Interface edits in a minibinder against a DUF6455 domain-containing protein

The target was a DUF6455 domain-containing protein from Rhodobacterales, and the sequence used may represent one domain of it. Its site was a mostly helical surface that mixed basic, aromatic and small nonpolar side chains.

Target sequence: MKPLGDRKQHYWLVKQMAKATGADVVGAHASGRLAQSDWANLVQTCRECDWSEGCQRWLHTNPKASDAPASCPNCDRFAALQAV

Starting minibinder of 93 residues: MNLGKEKVKVKNEEEVRAVVDEVVDEKYPEIGFAFLIKAEPGNEEVGKEAAKKLIVELLKERIEGFSEEIERIVEEIAEEILEEMKEEERENS

Computed backbone of the complex, before any changes:
Amino acid sequence: MKPLGDRKQHYWLVKQMAKATGADVVGAHASGRLAQSDWANLVQTCRECDWSEGCQRWLHTNPKASDAPASCPNCDRFAALQAV
Amino acid sequence: MNLGKEKVKVKNEEEVRAVVDEVVDEKYPEIGFAFLIKAEPGNEEVGKEAAKKLIVELLKERIEGFSEEIERIVEEIAEEILEEMKEEERENS
């Protein structure tokens, strides 16, 4: 079992990925689709990721994208949070 | 989440800061979320105040005998931490 990634680092990675993929975090929260605990779970999932260095490089070169890469364990969640 | 958790006693401001730092690290995603959902361009203080309120509430649950003096100390430390979070937000934008 590998050690978990740093909580603060992964908070910022999740936030950057949400921004890059157009996830509507504020709207999702306002409509009841994303609670504070759901957000904490995204960060926890990110901390378990084996691909964090790749994620940082991807975010550096992809400040705006239609979808998170499949290597991101939260990619389906970010897709679900995109504005309709 | 509070099951089996015991409050801590603090003797001085250094011990209060140590507990605040521990709680903020433990709940960093939740505190950041409180900041994020209220923040608007040119209106960052609303988000900061929401996050500060959350930090104070978390410390009330963690520190034994949470007094008004402890609350003032917690608020000062929280202000410093949230100003750092604001700076990191600008750098990561």

Nothing was measured in a laboratory, and all structures and outcomes were computed predictions. Each variant was built on and compared with the template, the best design up to that point, and its edits were kept only if it ranked better.

1. The variant carrying A18D and L36M ranked better and became the template. In binder helix 1, Leu36 had rested against target Lys15 and Trp39. The longer, more flexible methionine also reached target Val25, although binder Gly32 lost its backbone hydrogen bond to target Tyr11. Position 18 made no lasting target contact, so the extra packing was the likelier cause, but neither edit was tested alone.

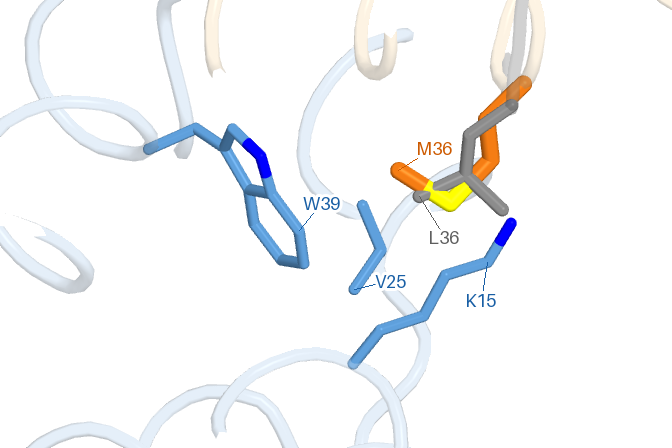
L36M is shown with the old side chain in gray, the new one in orange, and target Lys15, Val25 and Trp39 in blue. In every panel, a dashed line is a polar contact in that particular model; the discussion ignores those that don't recur across predictions.

2. The predicted effect of I37K with E88Q was negative. Lys37 lay against target His29, as isoleucine had. In binder helix 3, neutral Gln88 stayed on target Trp12 but lost the glutamate's salt bridge to target Lys8. Both edits made the binder more positive, which may have suited this basic site poorly.

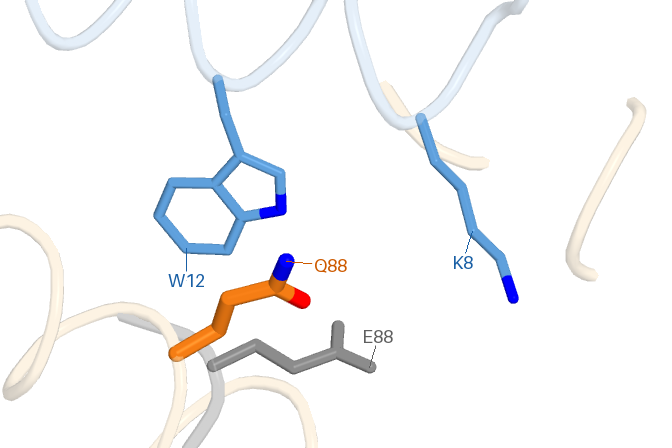
E88Q is shown beside target Lys8 and Trp12.

3. E64I left the ranking essentially unchanged and was not kept. Neither side chain at this binder loop position engaged the target consistently.

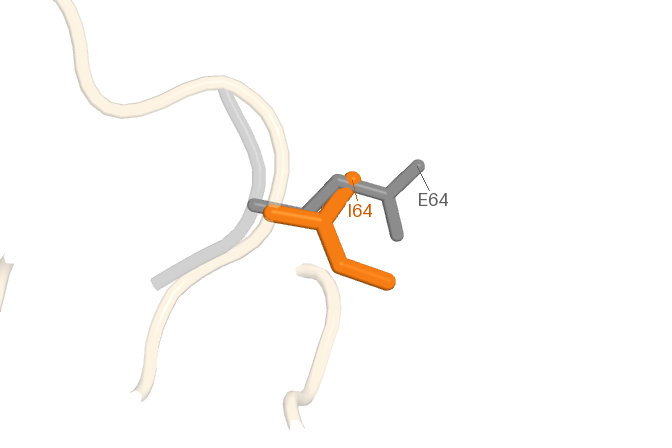
E64I is shown, with no target residue near enough to draw.

4. K38I ranked worse. Neither lysine nor isoleucine at this position in binder helix 1 held a contact with the target, so the interface did not explain the decline.

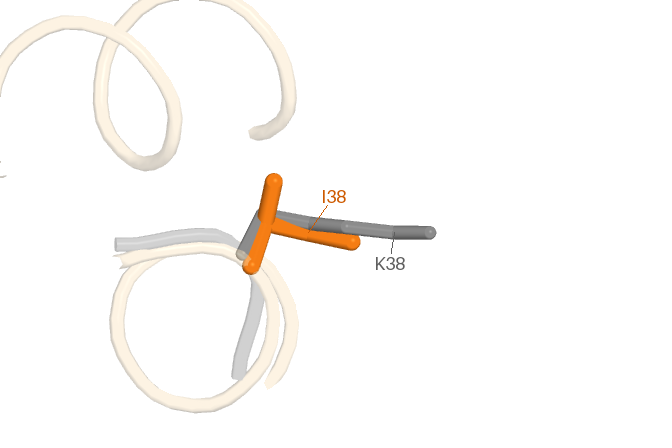
K38I is shown, with no target residue within drawing range.

5. Together, Y28M, P29R, E88W and N92Q were expected to reduce affinity greatly. In the template, Tyr28 lay against target Lys8 and Tyr11, Pro29 fitted against target Arg7, Ala40 and Val43, and Glu88 and Asn92 met target Trp12. The variant could not be placed reliably on the target. A long, positive side chain near target Arg7 was a plausible liability, but no single edit could be blamed.

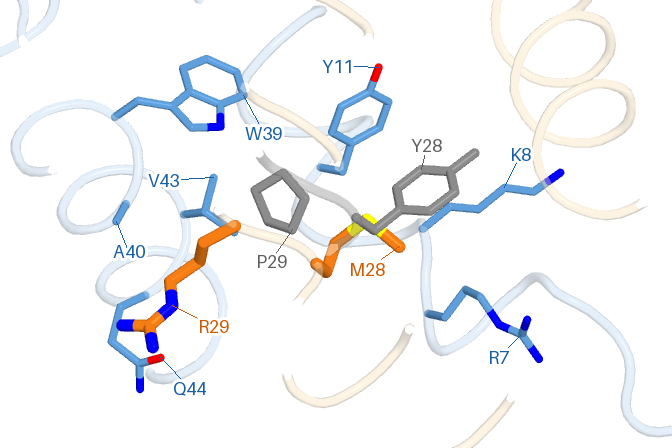
P29R and Y28M are shown among target residues including Arg7, Lys8, Tyr11, Ala40 and Val43.

6. The combination of Y28E, G32A, I37M and N92D ranked far worse. Its position on the target was uncertain, leaving the new contacts unknown. All the edits fell at the interface, and replacing the aromatic ring that had covered target Lys8 and Tyr11 may have contributed.

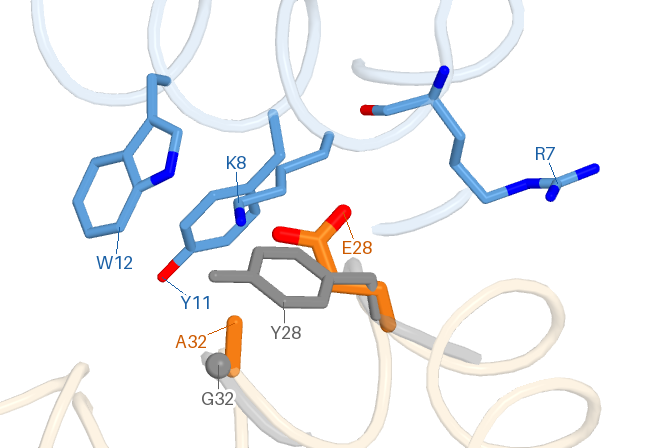
Y28E and G32A are shown with target Arg7, Lys8, Tyr11 and Trp12, with the variant laid onto the earlier design's pose.

7. G32F with F33G had a strongly negative predicted effect. Binder Phe33 had spread across target Val25, His29, Leu34, Ala35, Gln36 and Trp39, whereas Gly32 only grazed target Tyr11. No dependable model of the complex emerged. Moving the ring back one residue probably vacated that broad patch and crowded the tyrosine.

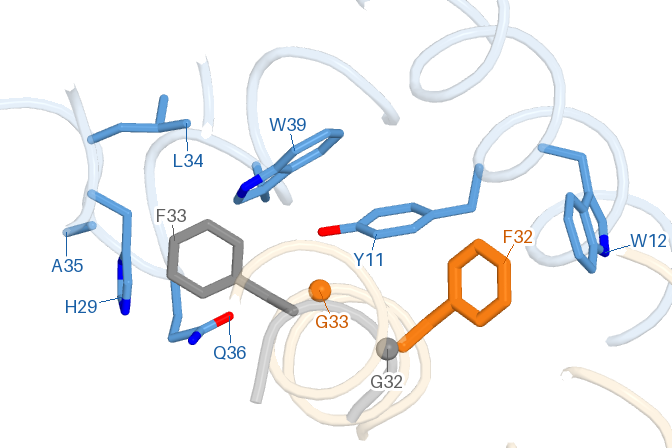
F33G and G32F are shown with target residues including Tyr11, His29, Gln36 and Trp39.

8. K27F, V46E, E89Y and E91K were jointly expected to enhance affinity, and all entered the template. Only position 89, in binder helix 3, touched the target consistently. Glutamate had met target Trp12 and formed a salt bridge with target Lys15, while tyrosine packed against both. Elsewhere, binder Glu40 took up a salt bridge with that lysine, Pro41 reached target Val26, and Gly32 regained its bond to target Tyr11. Binder Met85 left target Trp12, and Glu88 lost its bridge to target Lys8. The new aromatic packing was a plausible cause, although it was not isolated.

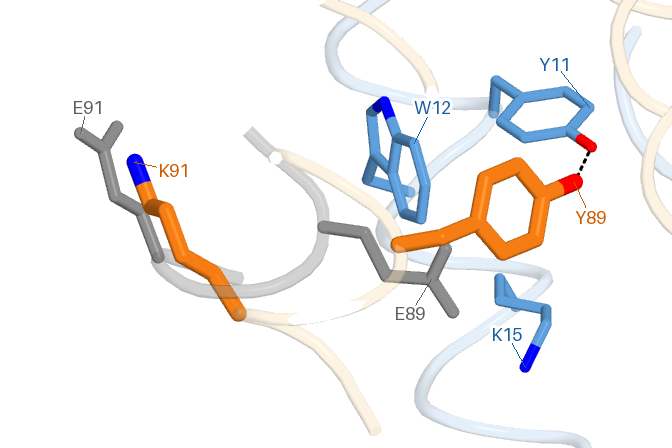
E89Y and E91K are shown with target Tyr11, Trp12 and Lys15.

9. With E30D, I37L, E40R and N92R, the variant ranked far worse. The shorter Asp30 formed a hydrogen bond to target Gln36 but no longer reached target Ala40, and Leu37 stayed on target His29. Arg40 gave up both the salt bridge to target Lys15 and the contact with target Val26. Binder Pro29 also lost target Arg7 and Ala40. These losses apparently outweighed gains such as a backbone hydrogen bond between Arg92 and target Lys19.

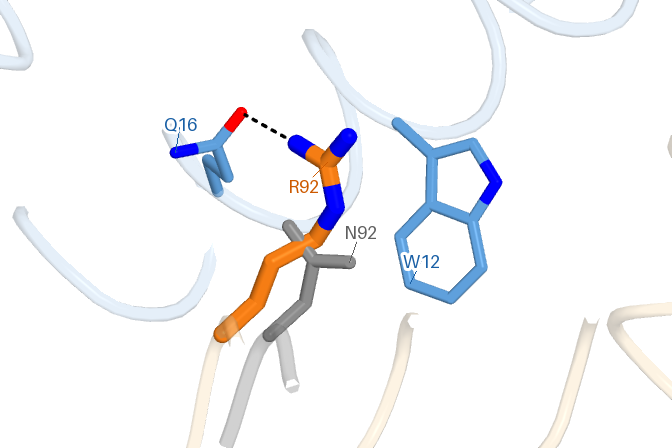
N92R is shown beside target Trp12 and Gln16.

10. F33A alone was expected to reduce affinity sharply. The binder's phenyl ring had covered target His29, Leu34, Ala35, Gln36 and Trp39, of which alanine retained only the tryptophan. This single edit pointed to the ring as an anchor, filling a surface that a methyl group could not span.

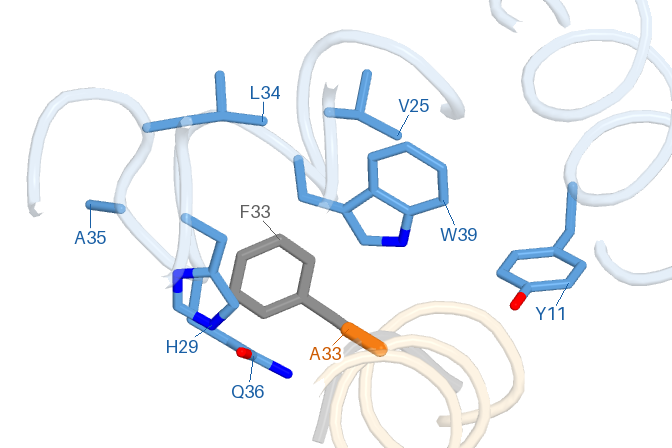
F33A is shown with target residues including His29, Leu34, Ala35, Gln36 and Trp39.

11. For P29W, the predicted effect was negative. Tryptophan kept the proline's partners, added target Tyr11, Gln44 and Arg47, and formed a hydrogen bond to the backbone of target Arg7. However, binder Asp25 lost its salt bridge to that arginine, and binder Glu30 came away from target Gln36 and Ala40. The bulky ring seemed to gain its contacts at its neighbors' expense.

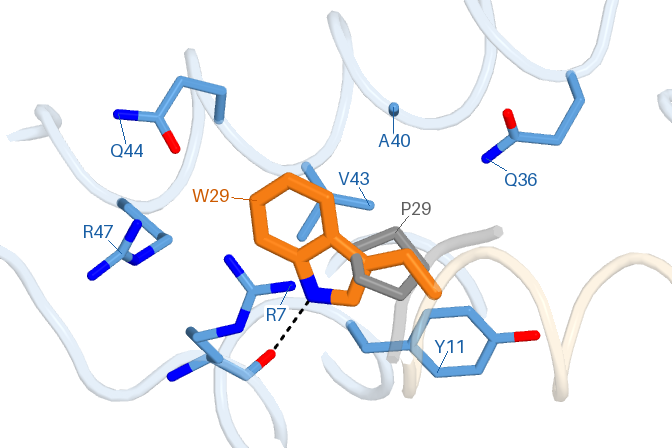
P29W is shown with target residues including Arg7, Tyr11, Val43, Gln44 and Arg47.

12. A variant combining P29E, G32V, F33W and Y89W ranked worse. Glu29 exchanged target Ala40 for target Tyr11, and Val32 packed against target Tyr11 and Trp12 without the glycine's backbone hydrogen bond. Trp33 added target Val25, while Trp89 met target Trp12 but not Lys15. Binder Tyr28 and Glu30 both lost packing, suggesting that the larger residues disturbed the seating of helix 1.

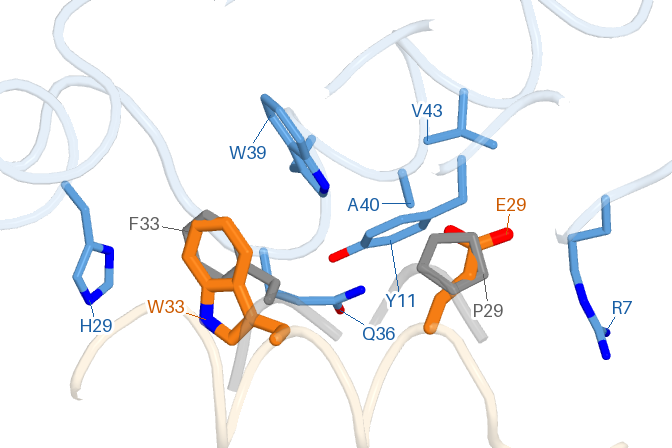
F33W and P29E are shown with target residues including Arg7, Tyr11, His29, Trp39 and Val43.

13. The predicted effect of Y28E, E30N, I37T and Y89A was strongly negative. The edits removed the binder rings that had lain on target Lys8, Tyr11, Trp12 and Lys15, and shortened the side chains facing target His29 and Gln36. No reliable bound arrangement was found, possibly because too much packing surface had gone.

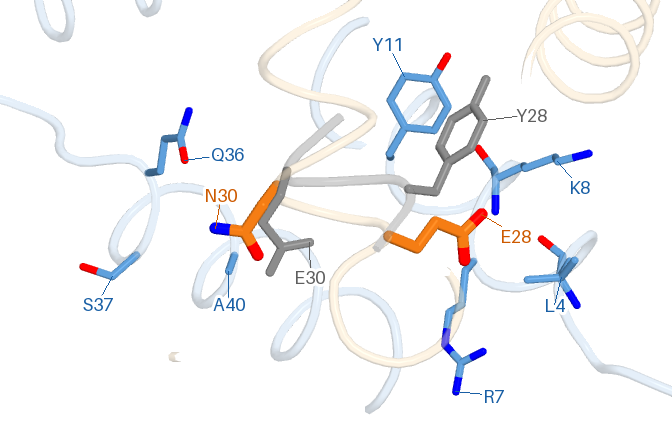
Y28E and E30N are shown with target residues including Lys8, Tyr11, Gln36 and Ala40.

14. D25E, Y28V, E30D and E88A together ranked far worse. Asp25 had held target Arg7 through a salt bridge and a backbone hydrogen bond, whereas the longer Glu25 made neither and sat near the like charge of target Asp6. Val28 still packed but could not supply the tyrosine's hydrogen bond to target Trp12. Asp30 again fell short of target Ala40, and Ala88 remained on target Trp12. Preserving charge thus did not preserve contacts, though each edit's share was unresolved.

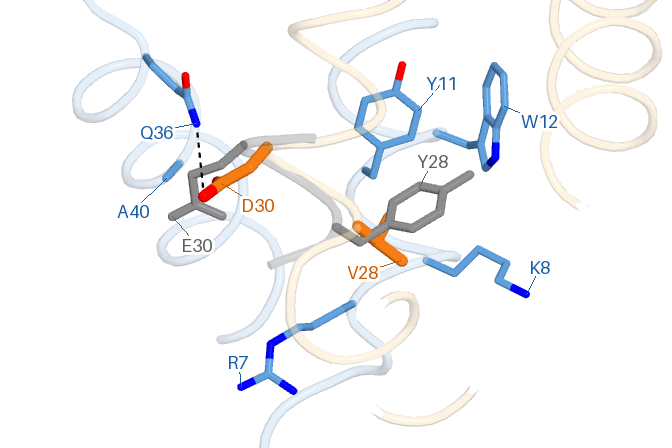
Y28V and E30D are shown with target Arg7, Lys8, Tyr11, Trp12, Gln36 and Ala40.

15. Pairing E26W with G32W was expected to reduce affinity substantially. Trp26 packed and hydrogen-bonded with target Arg7, which glutamate had only brushed. Trp32 lay on target Tyr11 and Trp12 but lacked the glycine's backbone bond. Binder Asp25 and Tyr28 lost hydrogen bonds, and Pro29 left target Arg7, again suggesting that this face of helix 1 had little room for bulk.

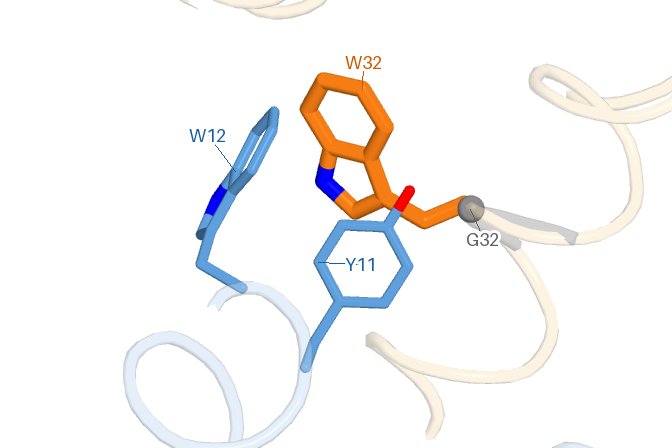
G32W is shown beside target Tyr11 and Trp12.

16. Y89W on its own ranked better and became the template. Like tyrosine, tryptophan lay against target Trp12 and Lys15, and its larger ring presumably covered them more fully. Binder Tyr28 gained packing on target Trp12, and binder Glu26 and Asn92 gained backbone hydrogen bonds to target Arg7 and Lys15, respectively. The binder gave up the Asp25 backbone bond, the Glu40 salt bridge and the Pro41 contact. The decline of variant 12, which shared this edit, therefore probably arose from its other edits.

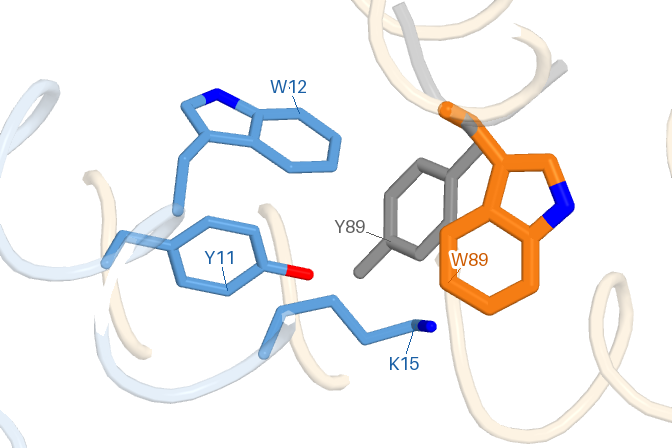
Y89W is shown with target Tyr11, Trp12 and Lys15.

17. E40K had a negative predicted effect. Binder Glu40 had rested on target Val26, which lysine scarcely reached. Although this template already lacked the salt bridge to target Lys15, a positive charge near that residue may still have been unfavorable, consistent with the arginine in variant 9.

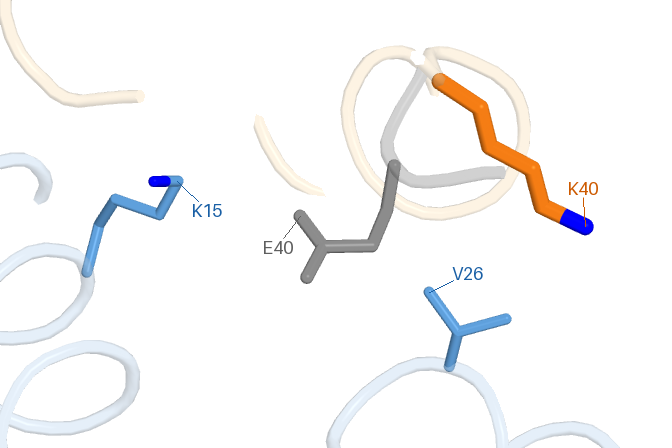
E40K is shown with target Lys15 and Val26.

Variant 16 was the best overall, carrying A18D, K27F, L36M, V46E, E89W and E91K relative to the start. It ranked far better than the starting design, and its interface was predicted with confidence.

Final sequence: MNLGKEKVKVKNEEEVRDVVDEVVDEFYPEIGFAFMIKAEPGNEEEGKEAAKKLIVELLKERIEGFSEEIERIVEEIAEEILEEMKEEWRKNS

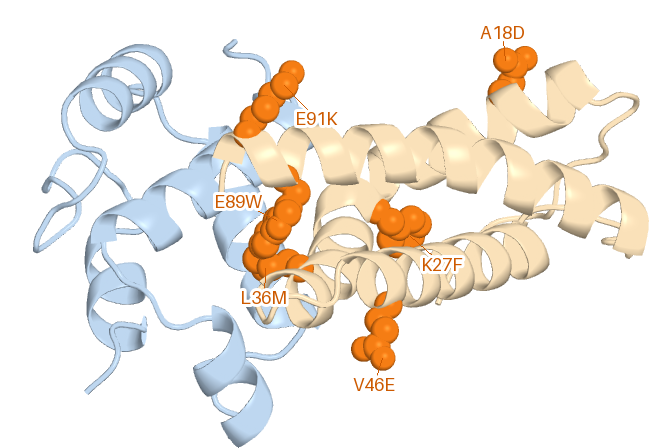
The whole final complex is shown with the target in pale blue, the binder in pale orange, and side chains that differ from the start as orange spheres.

Overall, the predictions favored a closely seated binder helix 1, with the Phe33 ring spanning the target patch around His29 and Trp39, and Tyr28 against target Lys8, Tyr11 and Trp12. The evidence for Phe33 was direct, while Tyr28 was only replaced alongside other residues. Flexible, nonpolar Met36 appeared to suit target Val25 and Trp39. In binder helix 3, the predictions favored a large aromatic residue at position 89 against target Trp12 and Lys15, with tryptophan ahead of tyrosine.

The better-ranked binders also kept compact Pro29 and Gly32, Asp25 opposite target Arg7, and glutamates at positions 30 and 40. The predictions argued against removing the interface rings, adding bulk at binder positions 29 or 32, or placing a positive charge at position 40, and more tentatively against changing the length of the acids at 25 and 30. Extra contacts from an enlarged side chain were no guarantee of a better ranking, particularly when its neighbors lost theirs.